The target is a bacterial flavin reductase family protein.

Target sequence: MQLDPKNELSEELRRTMRLWATGVTVVTTQFGQRRSGMTVSAFTSISLEPPRVLVLLQKESVTCRLIRKSRIFAVSILGEGQEAISRQFAGLTALPEGADRFNGVRFVSHSTGSPVLADALAWMDCRVLRVINAGTHYMISGEVLATGRKESRSRPLVYQNRKYWRLAHSEPEI

Starting nanobody, numbered sequentially along the chain: QVQLVETGGGLVQPGGSLRLSCTASGFTLSSYVVTWYRQAPGKQRELVAVISEGGDETNYTDSVRGRFTISRDNTKNMVYLQMNSLKPEDTAVYYCNVSESESWGQGTQVTVSS

The two are predicted to dock like this:
Amino acid sequence: MQLDPKNELSEELRRTMRLWATGVTVVTTQFGQRRSGMTVSAFTSISLEPPRVLVLLQKESVTCRLIRKSRIFAVSILGEGQEAISRQFAGLTALPEGADRFNGVRFVSHSTGSPVLADALAWMDCRVLRVINAGTHYMISGEVLATGRKESRSRPLVYQNRKYWRLAHSEPEI
Amino acid sequence: QVQLVETGGGLVQPGGSLRLSCTASGFTLSSYVVTWYRQAPGKQRELVAVISEGGDETNYTDSVRGRFTISRDNTKNMVYLQMNSLKPEDTAVYYCNVSESESWGQGTQVTVSS
């Protein structure tokens, strides 16, 4: 058996990227009666003025295709204790017949109608600005129309090395 | 152009075993959560098993838990479903798919009959 050299580099990059720690988000959208959402770690702020963010979504995902039609999306940042929600929006939960990924998850709407996870650590409600082809993914930039944060002091859910982590509560050091 | 191909189905007696394979051309399966589904005649397609991108998290519908094992070999771009202790109610066409894709392969027929 011989491995494709491009395939081997892709696997090396996968191993490298496991070392990079991220927060965890759920990116959601609504188009008519259809809703969709997916867990995304490839999220970043672009700028505060103007208020812009970026997500990278796999082209084949229903969420990505629906965002391209709806031109709206929300980003819900997950907090500690929300590992089950992260797995569910990643497609790793055996859901009841007829249920979608929102099963058992409270959500609300704000400016665009995109579902915002009600118990998220923080959220951004966005309109799409640009959709850029990046091969297997689209890079989707958005203008933030509304944003909010949980009032209680929760710590973020962290993803690294294919595991969920919590930030330490306090560091009595230095 | 995403193409998924299911193989390994067949006719077996109750209590028998089969190993299904899912392969892809035109993309790398290792970037995706992969799910096996099945559809019996006249019924809705149902989730059977799911495996994370790296293979370290799995889940199953209750009716197959303990009998079926999903696994992957990312170096071969393959996902498998090992089916043991097969029962007549496991008779169905089995499909693999990446999370929430709307494109389906032909599937592979599994028939469990005495």
């Amino acid at each position: 058996m011989q491995l494709d050299p491009k395939n081997e580099l892709s696997e090396e990059l996968r191993r490298t990227m496991r070392l990079w720690a991220t927060g965890v988000t759920v990116v959601t959208t609504q188009f008519g009666q259809r809703r969709s959402g997916m867990t995304v770690s490839a999220f970043t702020s672009i700028s505060l003025e103007p208020p812009r963010v970026l997500v990278l979504l796999q082209k084949e995902s229903v969420t990505c295709r629906l965002i391209r039609k709806s031109r709206i999306f929300a980003v819900s940042i997950l907090g500690e204790g929300q590992e089950a929600i992260s797995r569910q929006f990643a497609g790793l939960t055996a859901l009841p017949e007829g249920a979608d990924r929102f099963n058992g998850v409270r959500f609300v709407s704000h400016s665009t109608g995109s579902p915002v996870l009600a118990d998220a650590l923080a959220w951004m409600d966005c309109r799409v600005l640009r959709v850029i082809n990046a091969g297997t993914h689209y890079m989707i930039s958005g203008e933030v129309l509304a944003t909010g944060r949980k009032e209680s002091r929760s710590r973020p859910l962290v993803y690294q090395n294919r595991k969920y982590w919590r930030l330490a509560h306090s560091e009595p050091e230095i | 152009q995403v193409q998924l191909v299911e193989t390994g189905g067949g006719l077996v007696q109750p209590g028998g075993s089969l190993r299904l394979s899912c392969t892809a051309s035109g993309f790398t399966l290792s970037s995706y959560v992969v799910t096996w589904y099945r559809q019996a005649p006249g019924k809705q397609r149902e989730l059977v098993a799911v495996i994370s991108e790296g293979g370290d998290e799995t889940n199953y519908t209750d009716s197959v838990r303990g009998r079926f094992t999903i696994s992957r070999d990312n170096t071969k771009n393959m996902v498998y479903l090992q089916m043991n202790s097969l029962k007549p109610e496991d008779t169905a066409v089995y499909y693999c798919n990446v999370s929430e894709s709307e494109s389906w392969g032909q599937g592979t027929q599994v028939t469990v009959s005495s």

All structures and binding outcomes described here are computed predictions, not measurements.

In step 1, the Val33Tyr + Asn59His mutant looks like a setback for predicted binding. In the starting design, the first baseline, binder Val33 rests against target Leu92, while binder Asn59 hydrogen-bonds to the backbone of that same loop residue. The variant cannot be placed reliably. Larger rings may crowd the loop, though neither swap is tested alone.

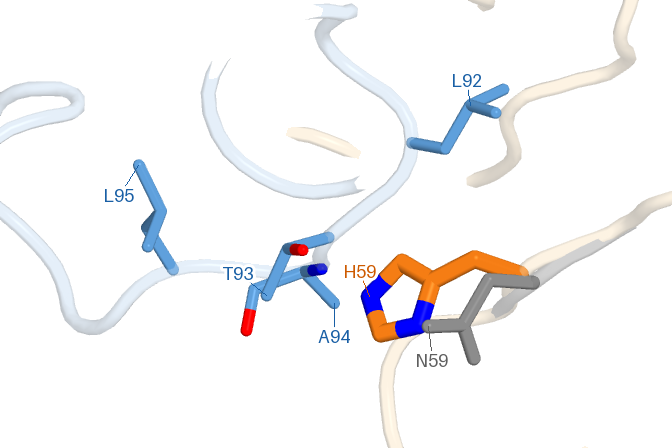
Asn59His near target Leu92, Thr93, Ala94 and Leu95, with the variant laid onto the earlier pose (old side chain gray, new one orange, target residues blue). The close-ups each come from a single predicted structure, whose polar contacts are dashed; the text counts only contacts that most of the models share.

In step 2, the Tyr32Phe + Glu102Val variant is predicted to bind about as well as the baseline, which stands. Phe32 lies against target Gln58 as the tyrosine does, suggesting that the hydroxyl is dispensable. Val102 gives up a salt bridge to target Arg65, and binder Glu57 stops packing against target Arg87, with little apparent net cost.

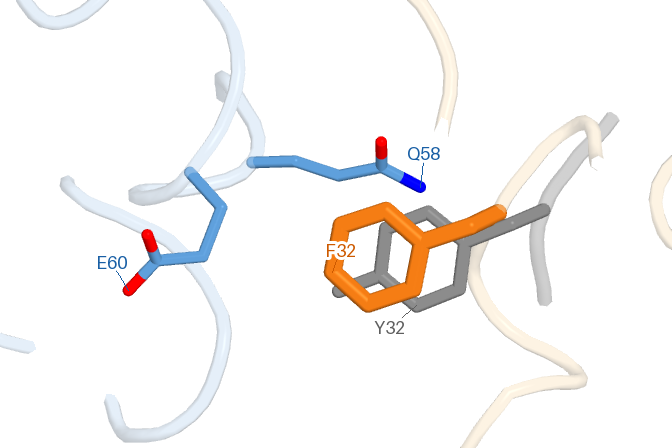
Tyr32Phe beside target Gln58 and Glu60.

With Glu100Ile in place at step 3, predicted binding falls, and the baseline is kept. Glu100, in the binder's CDR3, sits against target Val62 and Arg101 and forms a salt bridge with the arginine. Isoleucine offers a nonpolar surface but no charge, and no dependable pose emerges, so the ion pair probably helps anchor this loop.

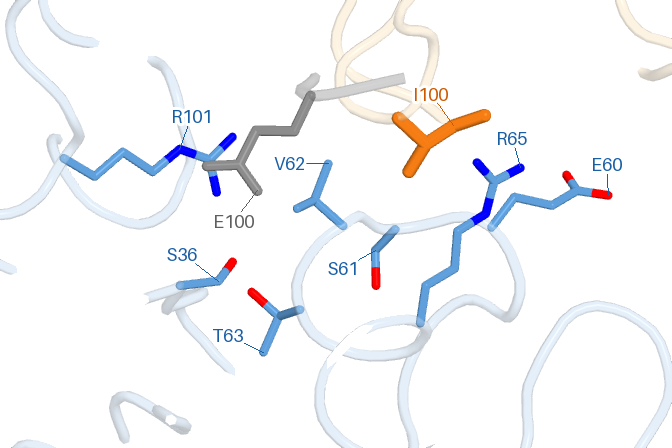
Glu100Ile among target residues including Val62, Arg65 and Arg101.

Step 4 introduces Leu29Phe + Ser99Pro, and predicted affinity worsens. Neither original residue has a persistent target contact, and the variant has no reliable pose, so contacts do not explain the result. A bulkier residue in CDR1 or a rigid proline in CDR3 could distort the binding loops. Both swaps are discarded.

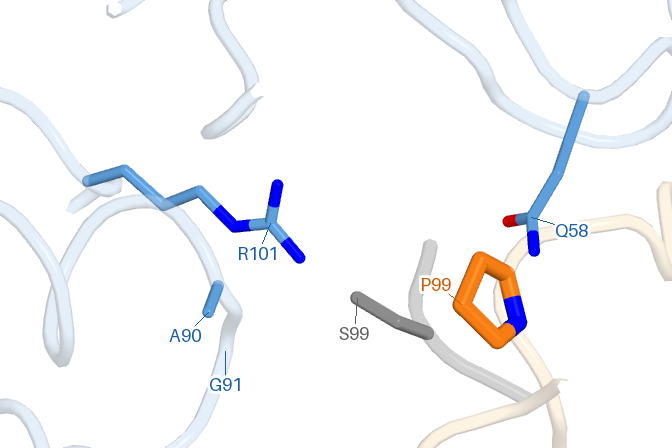
Ser99Pro near target Gln58, Ala90, Gly91 and Arg101, with the variant laid onto the earlier pose.

The change in step 5 is Ser30Ala, and the computed verdict is neutral for binding. Binder Ser30 hydrogen-bonds through both backbone and side chain to Arg14 on a target helix, whereas alanine only grazes it. These bonds appear to add little, perhaps because water can replace them. The baseline retains serine.

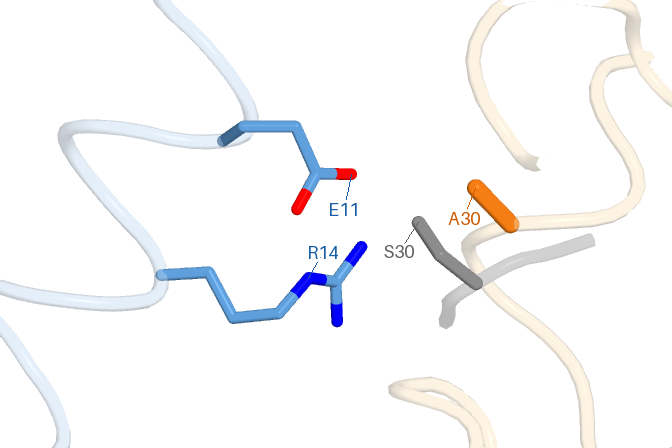
Ser30Ala beside target Glu11 and Arg14.

In step 6, the Ile51Val swap leaves predicted affinity essentially intact and is not adopted. Either side chain at this CDR2 position only brushes target Leu92, so trimming a carbon removes little from the interface. A backbone hydrogen bond appears between binder Thr75 and target Asn7, without evident benefit.

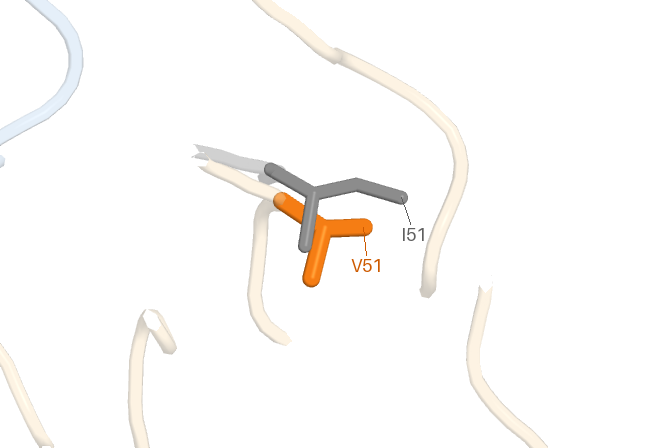
Ile51Val, with no target residue close enough to be drawn.

In step 7, the Glu53Asp + Gly54Met mutant looks like an improvement in predicted binding. Binder Glu53 has no lasting contact, but the shorter Asp53 forms a salt bridge with target Arg162. Met54 trades glycine's backbone hydrogen bond to Arg162 for packing against both Arg14 and Arg162, plausibly because a flexible nonpolar chain fits along arginine's hydrocarbon stem.

These gains apparently outweigh the loss of binder Ser30's backbone bond to target Arg14 and of binder Ser52's packing on target Leu92. The credit cannot be divided between the swaps, and both enter the new baseline.

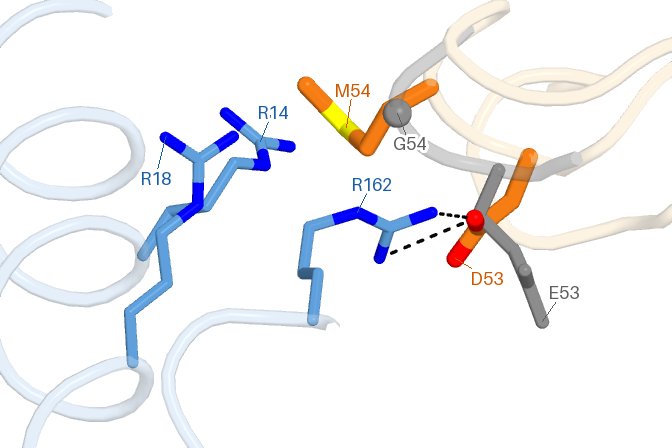
Gly54Met and Glu53Asp with target Arg14, Arg18 and Arg162.

The Asp53Glu + Ser99Thr variant of step 8 is predicted to bind much more weakly, and it is dropped. In the baseline, Asp53 pairs with target Arg162 and Ser99 nestles against target Ser61; the variant yields no trustworthy pose. Glutamate may be too long for the salt bridge, or branched threonine too bulky. Since the starting design accommodates Glu53, its return is not clearly the sole cause.

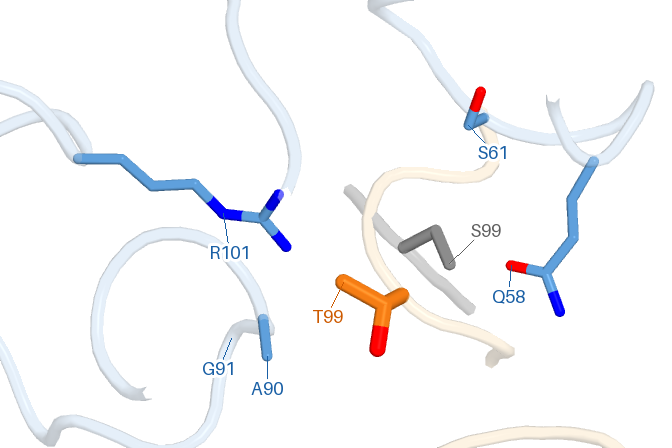
Ser99Thr near target Gln58, Ser61, Ala90, Gly91 and Arg101.

With Asp53Lys in place at step 9, modelled binding drops. The salt bridge to target Arg162 disappears, and the lysine makes only glancing contact with target Gln58. Binder Tyr32 also loses its packing on Gln58, while binder Gln44 gains contact with target Glu97. This single swap suggests that the arginine prefers an acidic neighbor to a basic one, and Asp53 stays.

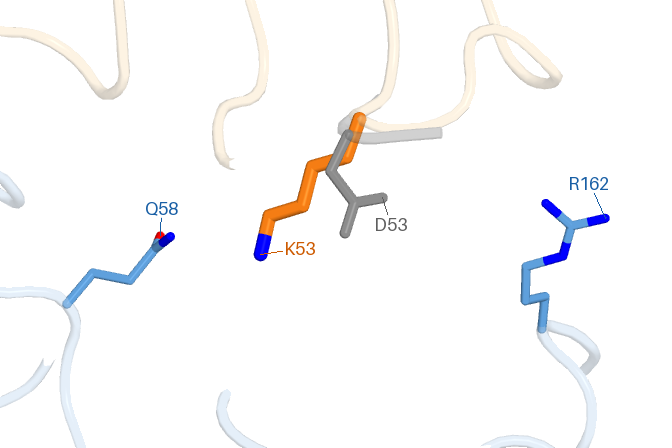
Asp53Lys with target Gln58 and Arg162.

Step 10 makes the Ser101Gly swap, and predicted affinity improves. Binder Ser101 only skims target Glu60, Val62 and Arg65, and glycine has no persistent contact at all, so no new interaction accounts for the gain. Glycine's backbone freedom may let CDR3 position the flanking Glu100 and Glu102 more comfortably. The variant becomes the baseline.

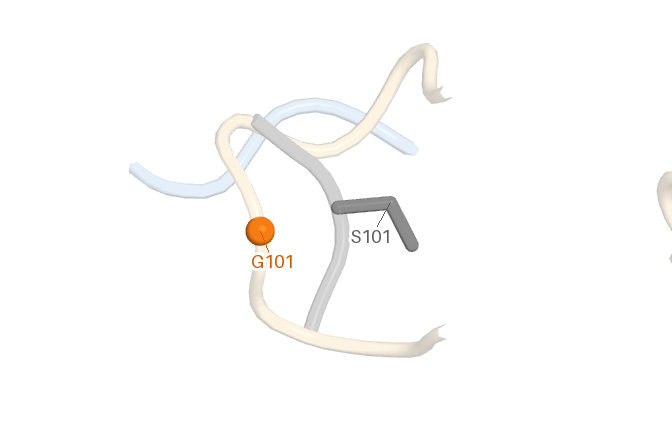
Ser101Gly, with the old binder laid onto the new pose and no target residue close enough to be drawn.

The change in step 11 is Glu100Phe, which is computed to be strongly destabilizing for binding. Glutamate's packing on target Val62 and Arg101 and its salt bridge to the latter give way to an unresolved pose. An aromatic ring can stack on arginine, but here it seems no better a substitute for the carboxylate than isoleucine. Glu100 remains.

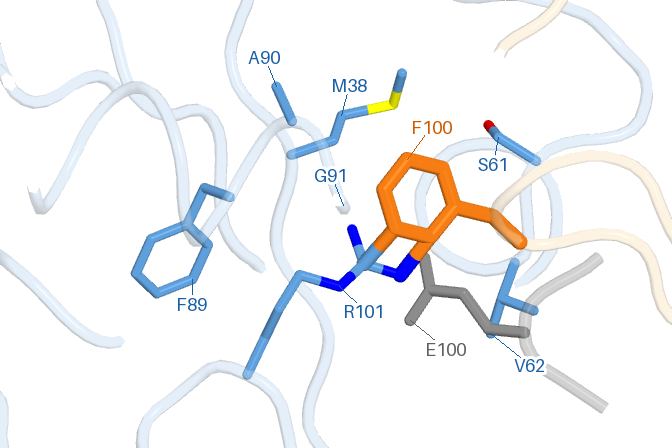
Glu100Phe among target residues including Val62, Phe89 and Arg101.

In step 12, Val50Thr + Asn59Ile + Glu102Tyr severely compromises predicted affinity and is rejected. In the baseline, Val50 contacts target Leu92, Asn59 bonds to its backbone, and Glu102 now pairs with target Arg34 while resting on target Val62. The variant cannot be positioned with confidence. It puts a hydroxyl against leucine and removes both a hydrogen-bonding amide and a charge, any of which could contribute. Both variants lacking Asn59 fare poorly, but neither isolates it.

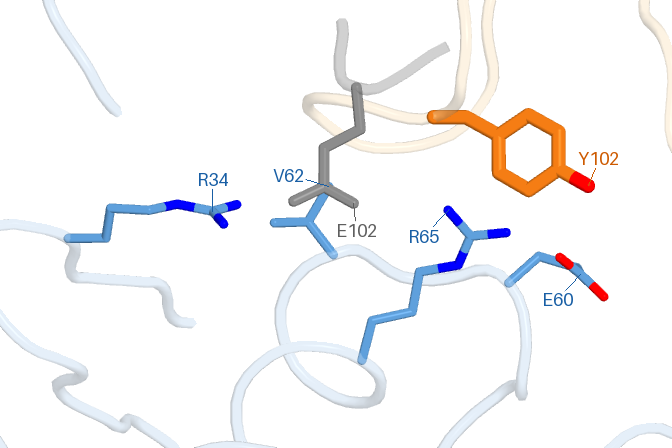
Glu102Tyr near target Arg34, Glu60, Val62 and Arg65.

In step 13, the Tyr32Lys + Glu100Leu mutant looks like a large setback for predicted binding, so the baseline holds. Binder Tyr32 lies across target Gln58 and Glu60, and binder Glu100 pairs with target Arg101; after the swaps, no reliable pose is found. Losing the acid could be enough, given the single swaps at position 100, which leaves the effect of Lys32 unknown.

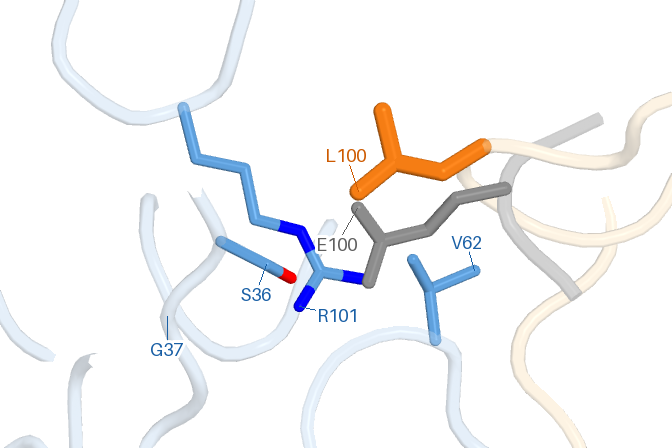
Glu100Leu near target Ser36, Gly37, Val62 and Arg101.

The Ile51Leu + Ser52Val + Glu100Gln variant of step 14 is expected to bind far more weakly and is set aside. In the baseline, Ile51 brushes target Leu92, Ser52 is again packed against it, and Glu100 holds target Arg101. The variant's placement is uncertain. Glutamine keeps glutamate's shape without its charge, so the result fits a need for the salt bridge, although the CDR2 swaps may share the blame.

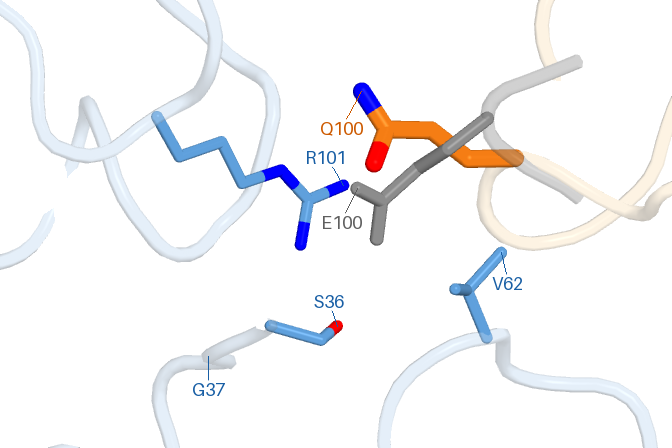
Glu100Gln near target Ser36, Gly37, Val62 and Arg101.

With Ser31Ile + Val34Ile + Ser99Gly in place at step 15, predicted binding rises. Ile31 preserves serine's backbone hydrogen bond to target Gln58 and adds packing against Thr136 in a target loop, whose methyl group suits a nonpolar partner. Binder position 34 has no sustained target contact before or after. Ser99 grazes target Glu60, Val62 and Arg65, whereas Gly99 grazes target Arg101.

The Thr136 contact is the most visible gain, but better internal packing or a more pliable CDR3 could also help, and no swap is isolated. All three pass into the baseline.

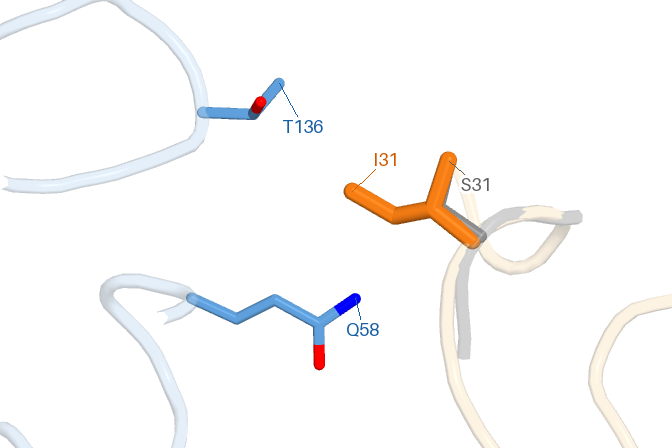
Ser31Ile with target Gln58 and Thr136.

Step 16 introduces Val50Ile + Val98Ile, and predicted affinity is roughly maintained. Ile50 keeps the contact with target Leu92 and reaches target Ala94, while Ile98 firms up a marginal contact with target Glu60. Binder Ile31 gains packing on target Gln58 and binder Tyr32 bonds to the Glu60 backbone, but binder Glu57 loses its packing on Leu92. The extra bulk appears tolerated without being rewarded, and the baseline keeps both valines.

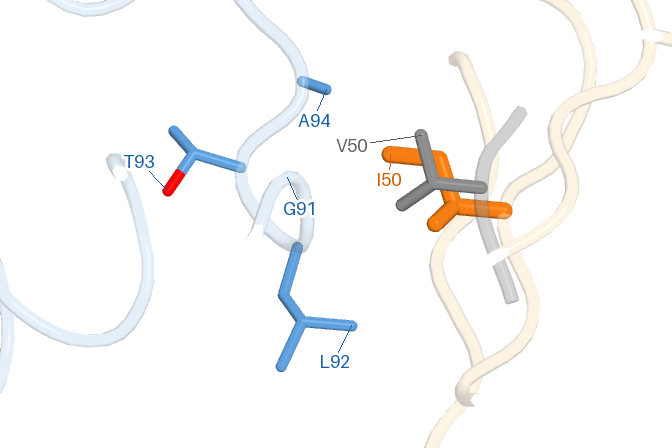
Val50Ile beside target Gly91, Leu92, Thr93 and Ala94.

The change in step 17 is Gly26Asp, with a neutral computed verdict for binding. Neither residue engages the target steadily from this CDR1 position. An added acid presumably needs a basic partner within reach to help, and the swap is not carried forward.

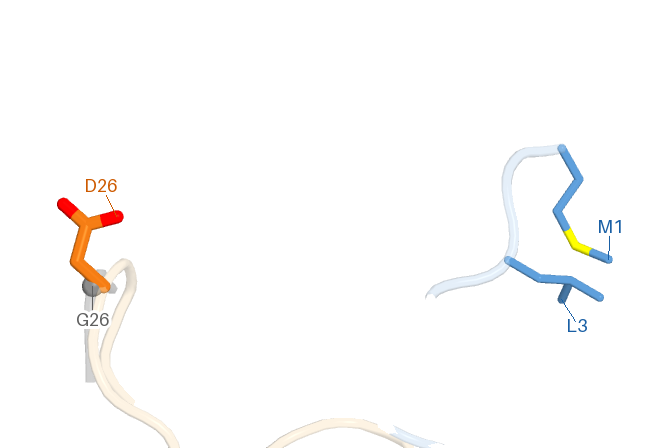
Gly26Asp near target Met1 and Leu3.

In step 18, the Ser52Lys swap sharply reduces predicted affinity, leaving the baseline unchanged. Lysine retains serine's packing on target Leu92 and even adds a hydrogen bond to target Tyr159, so the contacts alone do not explain the loss. A long, positively charged side chain near target Arg162 may cost more in repulsion and crowding than the bond returns.

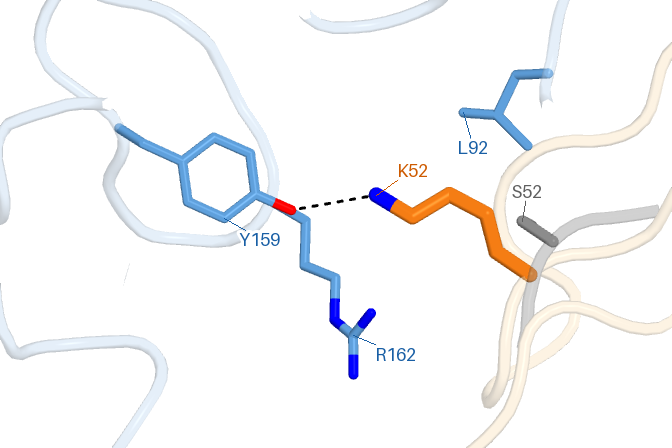
Ser52Lys with target Leu92, Tyr159 and Arg162.

The best design overall is the baseline from step 15, which carries Ser31Ile + Val34Ile + Glu53Asp + Gly54Met + Ser99Gly + Ser101Gly. It is predicted to bind far better than the starting nanobody, and its interface is modelled with confidence.

Final sequence: QVQLVETGGGLVQPGGSLRLSCTASGFTLSIYVITWYRQAPGKQRELVAVISDMGDETNYTDSVRGRFTISRDNTKNMVYLQMNSLKPEDTAVYYCNVGEGESWGQGTQVTVSS

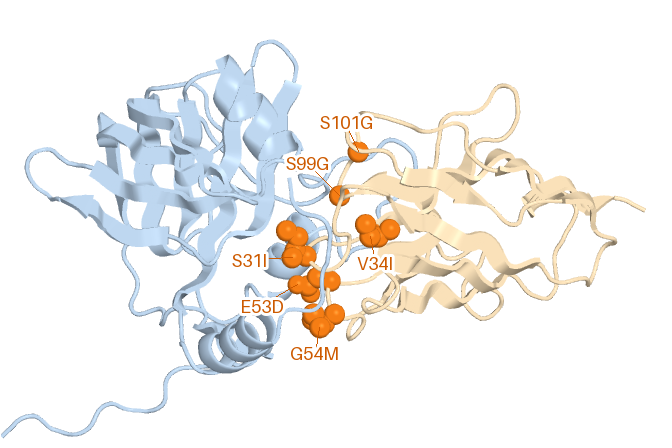
The whole final complex, with the target in pale blue, the binder in pale orange and side chains that differ from the start as orange spheres.

For this target, the predictions favor a binder that meets its arginines with well-placed acids. The strongest case is binder Glu100 against target Arg101, since every replacement tried, alone or in combination, lowers predicted binding. Binder Asp53 and Asp56 pair with target Arg162, and Met54 lies against target Arg14 and Arg162. Binder Glu57 pairs with target Arg87 and binder Glu102 with target Arg34, although the acid at 102 appears dispensable in the starting design.

Around target Leu92 and Ala94, the favored arrangement is modest nonpolar side chains at binder positions 33, 47 and 50, a small serine at 52, and Asn59 to bond with the target backbone. In CDR1, it is an aromatic residue at 32 against target Gln58 and Glu60, supported by binder Val2 and Phe27 at Glu60, with Ile31 reaching target Thr136. Glycine is favored at binder position 101 and, less certainly, at 99.

The predictions argue against removing the charge at binder position 100 and against lysine at 52 or 53. On weaker evidence from combined swaps, they also discourage proline or threonine at 99 and bulky rings at 33 and 59. The swaps tried at 26 and 30, and valine at 51, make little predicted difference, and added contacts alone are no assurance of a better design.